User: The target is a bacterial CENP-V/GFA domain-containing protein: MSEHMVTCLCKKVEFSFELEKKEFAACHCKMCRNWGGGPLMSILNTSNVSFVKDSSIKRYNSSNWAERGFCSECGTHLFYKFKGKELYHIPLGLLASDEGFKFDIQFFIDKSSDLYSFKEETKCLTEKEIFEMFS

The starting binder is a nanobody, numbered sequentially along the chain: QVQLVEYGGGSVQAGGYLRLSCVASGSISSIYGMGWYRQAPGKERELVASINIYGVTKYADSVKGRFTISRDNAKNTVYLQMNSLKPEDTAVYYCAAATRFSGKPDYWGQGTQVTVSS

Model: All structures and effects on binding here are computed predictions, not measurements.

User: In the binder's CDR1, Y32 packs against the target's L87 and hydrogen-bonds to H89, while G35 grazes target F134. Would Y32W/G35E be a stronger or a weaker candidate?

Model: Far weaker, the prediction suggests, and the starting design remains the incumbent. The mutant has no reliable pose, so its contacts are unknown. Tryptophan may be too bulky, or glutamate may put a charge against the greasy F134, but the two effects cannot be separated.

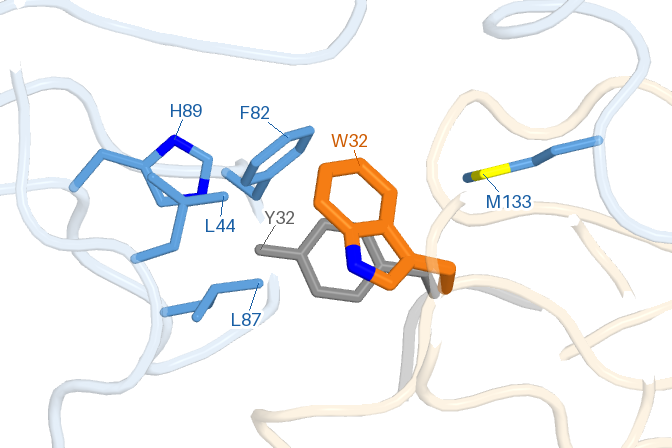
Y32W, overlaid on the earlier pose near target L87 and H89, with the old side chain gray, the new one orange and target residues blue. Only one of the repeated predictions is pictured each time, with dashes for its possible hydrogen bonds; the text counts only contacts that most of the models share.

User: In CDR3, R100 forms salt bridges with target E23 and D104, and F101 rests against target L44, F107 and M133. What happens to binding with R100K/F101Y?

Model: Predicted binding is roughly unchanged, so the incumbent stays. Y101 keeps the same partners, K100 finds no lasting contact, and binder Y32 loses its hydrogen bond to H89. The salt bridges may contribute little, as is common for exposed ones, unless the tyrosine compensates.

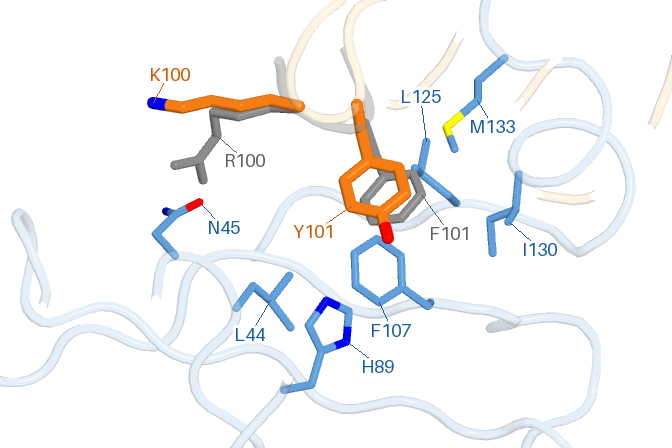
R100K/F101Y, with target L44, F107 and M133 among the residues drawn.

User: Take binder Y32 alone, with its contacts to target L87 and H89. Would Y32I lose grip?

Model: No, its modelled grip stays about the same, and it is not adopted. I32 leans on target M133 instead, and binder K58 gains a hydrogen bond to target S135. The new contacts may offset the old, so tyrosine seems replaceable here.

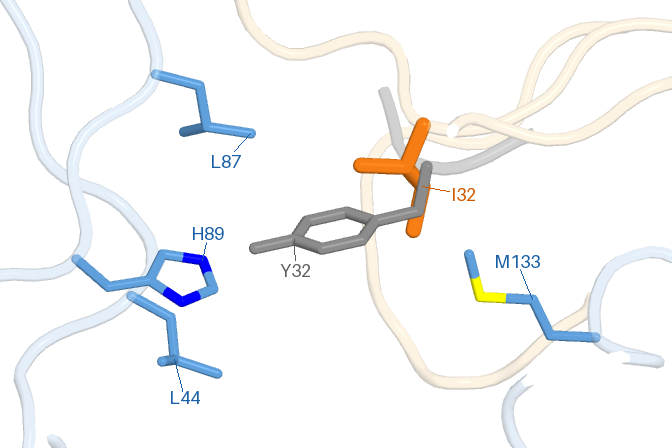
Y32I beside target L87, H89 and M133.

User: The backbone of CDR1's I31 hydrogen-bonds to target K85. N52, in CDR2, hydrogen-bonds to the backbone of target F131 and touches M133. Claim: I31G/N52D and the incumbent bind about equally. True or false?

Model: False; it is predicted to bind far worse, with no dependable pose, and is dropped. Aspartate lacks asparagine's hydrogen-bond donor and may repel a backbone carbonyl, while glycine could loosen CDR1. Either might be responsible.

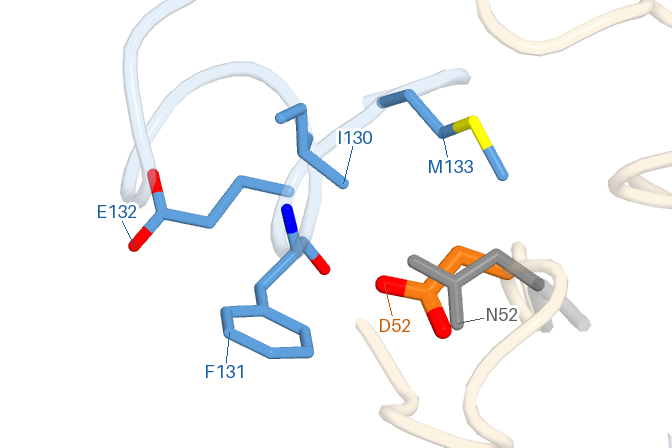
N52D, overlaid on the earlier pose near target F131, E132 and M133.

User: CDR2's Y54 nestles against target W65, F82 and F131, and binder F101 against L44, F107 and M133. Would Y54L/F101Y be a stronger or a weaker candidate?

Model: Weaker, by the prediction, so the incumbent holds. The pose shifts: L54 meets target I130, and Y101 moves to D104, I105 and K123. Binder Y32 leaves L87 and H89, and N52 switches its backbone partner from F131 to I130. Since F101Y was tolerated in another pairing, losing the ring at 54 is a plausible but unproven cause.

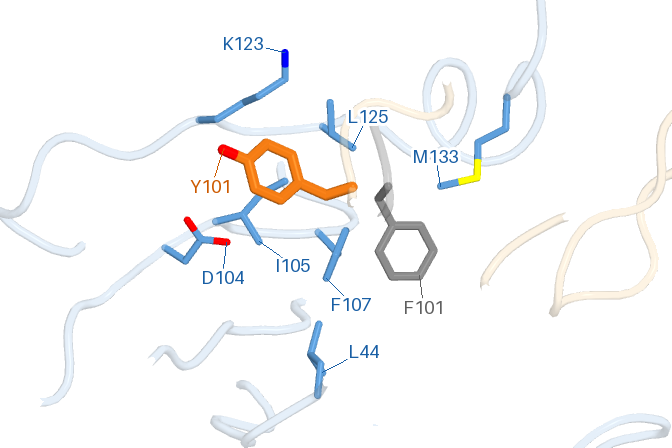
F101Y with target D104, I105, F107 and K123.

User: P105 in CDR3 lies against target F134. What happens to binding with P105E?

Model: Little changes in the prediction, and proline stays. E105 still contacts F134, perhaps through its methylene groups, and binder N73 picks up target G84. The proline ring seems dispensable.

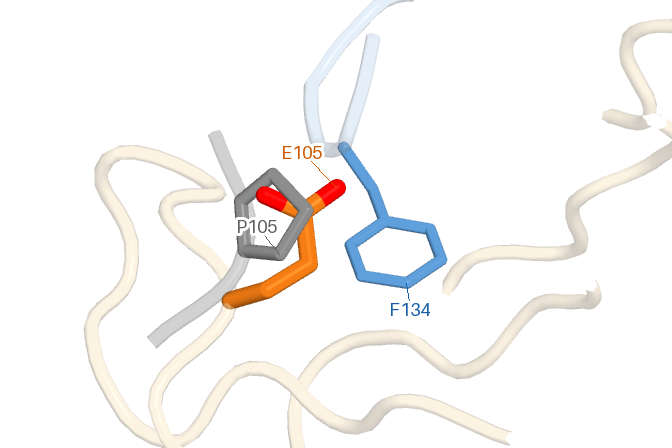
P105E next to target F134.

User: CDR1's M34 only brushes target F134. Would M34V lose grip?

Model: No, the expected grip is about the same, and methionine stays. V34 is just as marginal a contact, though binder K58 gains a hydrogen bond to target S135. This side chain usually faces a nanobody's core, which may explain the indifference.

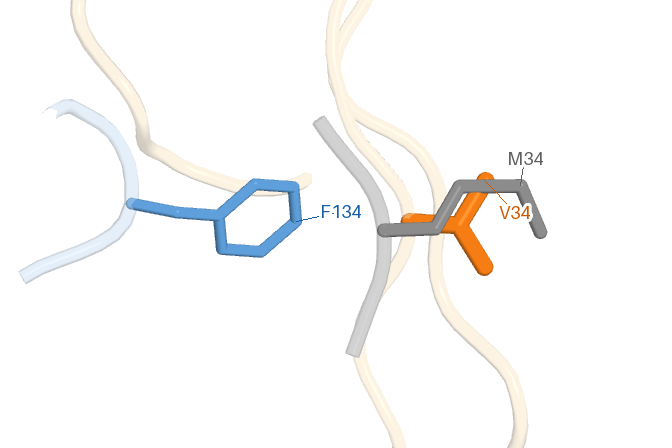
M34V near target F134.

User: S102 in CDR3 makes faint contact with target K123. Claim: S102G and the incumbent bind about equally. True or false?

Model: False; it is predicted to bind better and becomes the incumbent. G102 lightly touches target K123, L125 and M133. Such slight contacts hardly explain the gain, but glycine's small size and backbone freedom may let the loop settle closer.

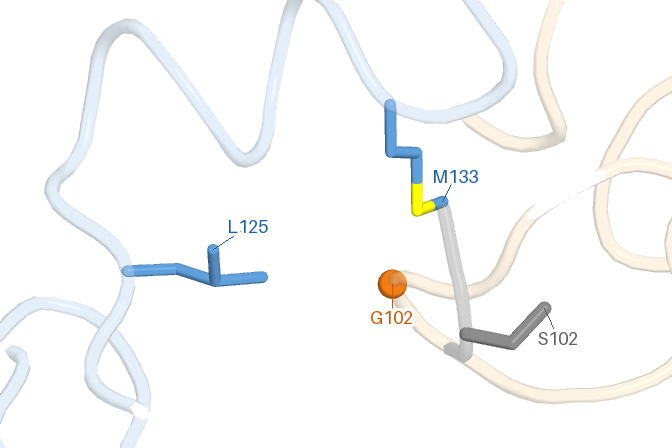
S102G near target L125 and M133, with the old binder overlaid on the new pose.

User: Binder Y32 now hydrogen-bonds to target H89 and the L44 backbone, and packs against L87. Binder Y54 touches W65, F82, I130, F131 and M133. Would Y32L/Y54L be a stronger or a weaker candidate?

Model: Neither; it is predicted to be about equivalent, and both tyrosines stay. The pose is different, however. L32 sits on target M133, while L54 contacts F107, F108 and I130 and makes a backbone hydrogen bond to H89. The leucines apparently find another fit, which says little about their value in the incumbent's pose.

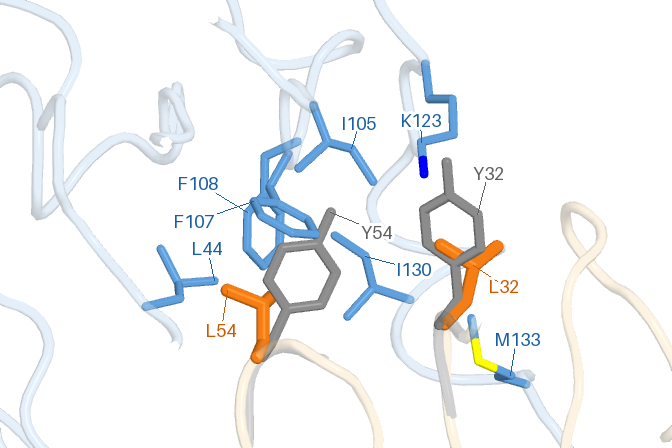
Y32L/Y54L near target F107, F108, I130 and M133, with the old binder overlaid on the new pose.

User: CDR1's S29 touches target E86, and binder F101 contacts L44, F107, I130 and M133. What happens to binding with S29D/F101M?

Model: Predicted binding improves, making this the incumbent. D29 lies against target K85 and E86 and hydrogen-bonds to the E86 backbone. M101 keeps L44 and F107, while binder Y32 loses its bond to the L44 backbone. Aspartate may benefit from the nearby lysine, and flexible methionine may fit more easily than a ring, but neither can take sole credit.

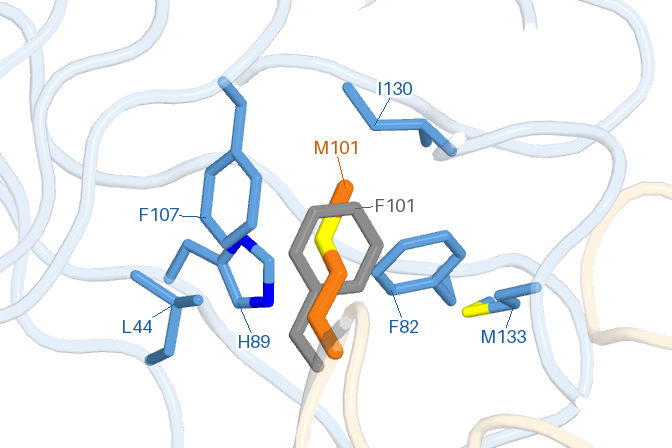
F101M among target L44, F107, I130 and M133.

User: Binder D29 now has those contacts with target K85 and E86. Would D29Y lose grip?

Model: Yes, its predicted grip loosens, so aspartate stays. Y29 touches only E86 and lacks the backbone hydrogen bond, although binder Y32 regains its bond to L44. This charged target loop seems to prefer a short hydrogen-bond acceptor to a large ring.

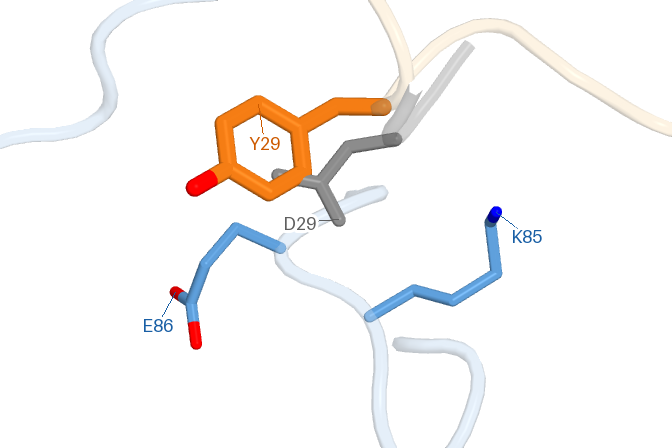
D29Y beside target K85 and E86.

User: CDR2's K58 just skims target E132 and S135. Claim: K58Y and the incumbent bind about equally. True or false?

Model: True in the prediction, and lysine stays. Y58 makes no persistent contact with the target. Probably little is lost because the lysine is hardly engaged in this design.

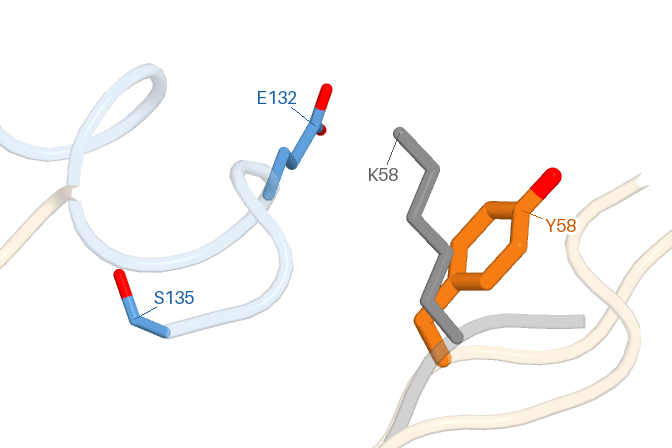
K58Y near target E132 and S135.

User: G33 in CDR1 is only just in contact with target F134. Would G33M be a stronger or a weaker candidate?

Model: Weaker, as modelled, so glycine stays. M33 packs against target M133 and F134, and binder K58 reaches E132. However, binder Y32 loses its packing with H89, and Y54 loses I130. The added side chain may act as a wedge that disturbs its neighbours.

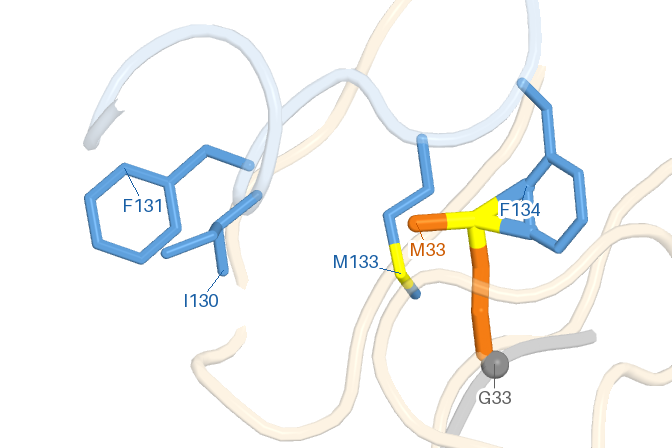
G33M with target I130, F131, M133 and F134.

User: Binder Y32 packs against target F82, L87 and H89, also hydrogen-bonding to H89. Binder M101 touches L44 and F107. What happens to binding with Y32F/M101F?

Model: Predicted binding gets much weaker, and the incumbent holds. F32 contacts target L87 and M133, with no hydroxyl for H89. F101 touches H89 and F107, and binder R100 loses its salt bridge to E23. Earlier designs tolerated F101, and separately the loss of the hydroxyl, so the combination may be what unsettles this region.

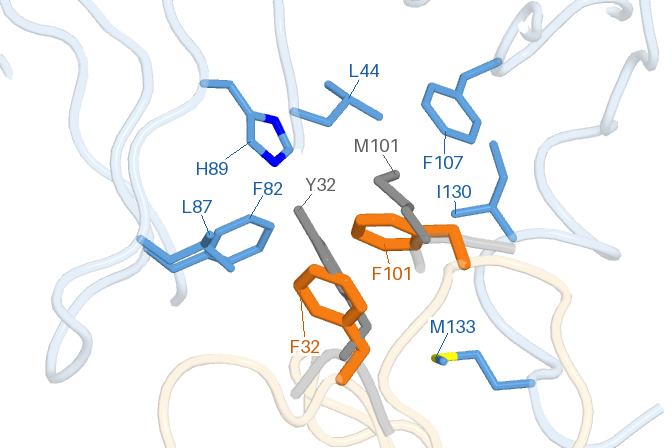
Y32F/M101F among target L44, L87, H89, F107 and M133.

User: Binder Y32 still meets target F82, L87 and H89, and Y54 spans W65, F82, I130, F131 and M133. Would Y32I/Y54P lose grip?

Model: Yes, its expected grip loosens greatly, and it is set aside. I32 touches only target M133, P54 keeps only W65 and F131, and binder M101 loses L44. Y32I alone was neutral in the starting design, which casts suspicion on proline: it covers less surface and may distort CDR2. That mutation is not isolated, though.

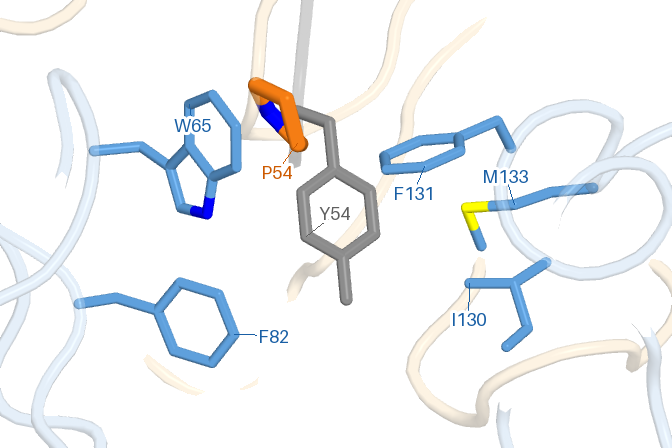
Y54P against target W65, F82 and F131.

User: A98 in CDR3 sits against target F134. Claim: A98I and the incumbent bind about equally. True or false?

Model: False; it is predicted to bind far better and becomes the incumbent. I98 contacts both target M133 and F134. Binder Y37 gains a hydrogen bond to the S135 backbone, and K58 gains a salt bridge to E132 and a hydrogen bond to the F134 backbone. The larger hydrophobic side chain probably fills a gap and steadies the end of the target chain.

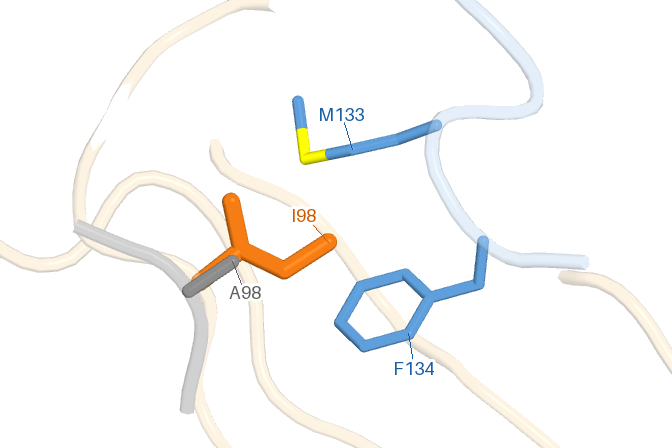
A98I against target M133 and F134.

User: Which design is best overall, and what does this target want?

Model: The best carries S29D/A98I/F101M/S102G and is predicted to bind far better than the start, with a confidently modelled interface: QVQLVEYGGGSVQAGGYLRLSCVASGSIDSIYGMGWYRQAPGKERELVASINIYGVTKYADSVKGRFTISRDNAKNTVYLQMNSLKPEDTAVYYCAAITRMGGKPDYWGQGTQVTVSS

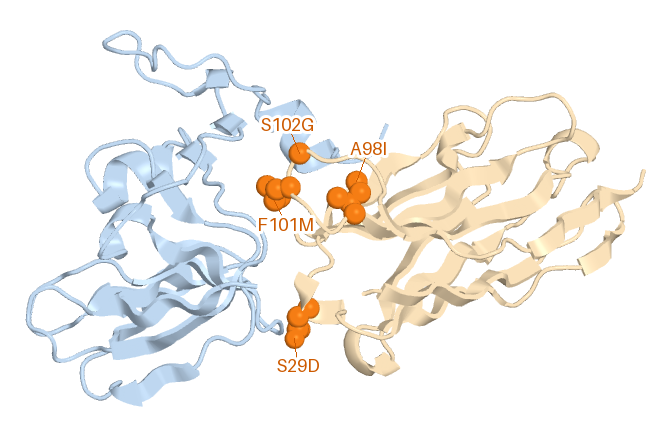
The final complex, with the target pale blue, the binder pale orange and side chains that differ from the start as orange spheres.

The predictions favor enclosing the target's M133 and F134. Isoleucine at binder position 98 gives the largest gain, with Y37, L47, S50 and P105 also lining F134 and K58 pairing with E132. They favor glycine at 102, whose backbone now hydrogen-bonds to target K123, and a hydrophobic residue at 101 against L44 and F107. Methionine serves there, though its gain is shared with D29, a short acceptor facing the target's K85 and E86 loop.

The favored pose also has binder Y54 in the aromatic patch of W65, F82 and F131, N52 bonded to the F131 backbone, and Y32 against L87 and H89, although isoleucine at 32 was tolerated early on. Positions 34 and 105 appear permissive.

The predictions disfavor tyrosine at 29 and methionine at 33, so added bulk seems to help only where there is room. They also warn against Y32W/G35E, I31G/N52D, Y54L/F101Y, Y32F/M101F and Y32I/Y54P, each as a pair whose individual effects remain unresolved.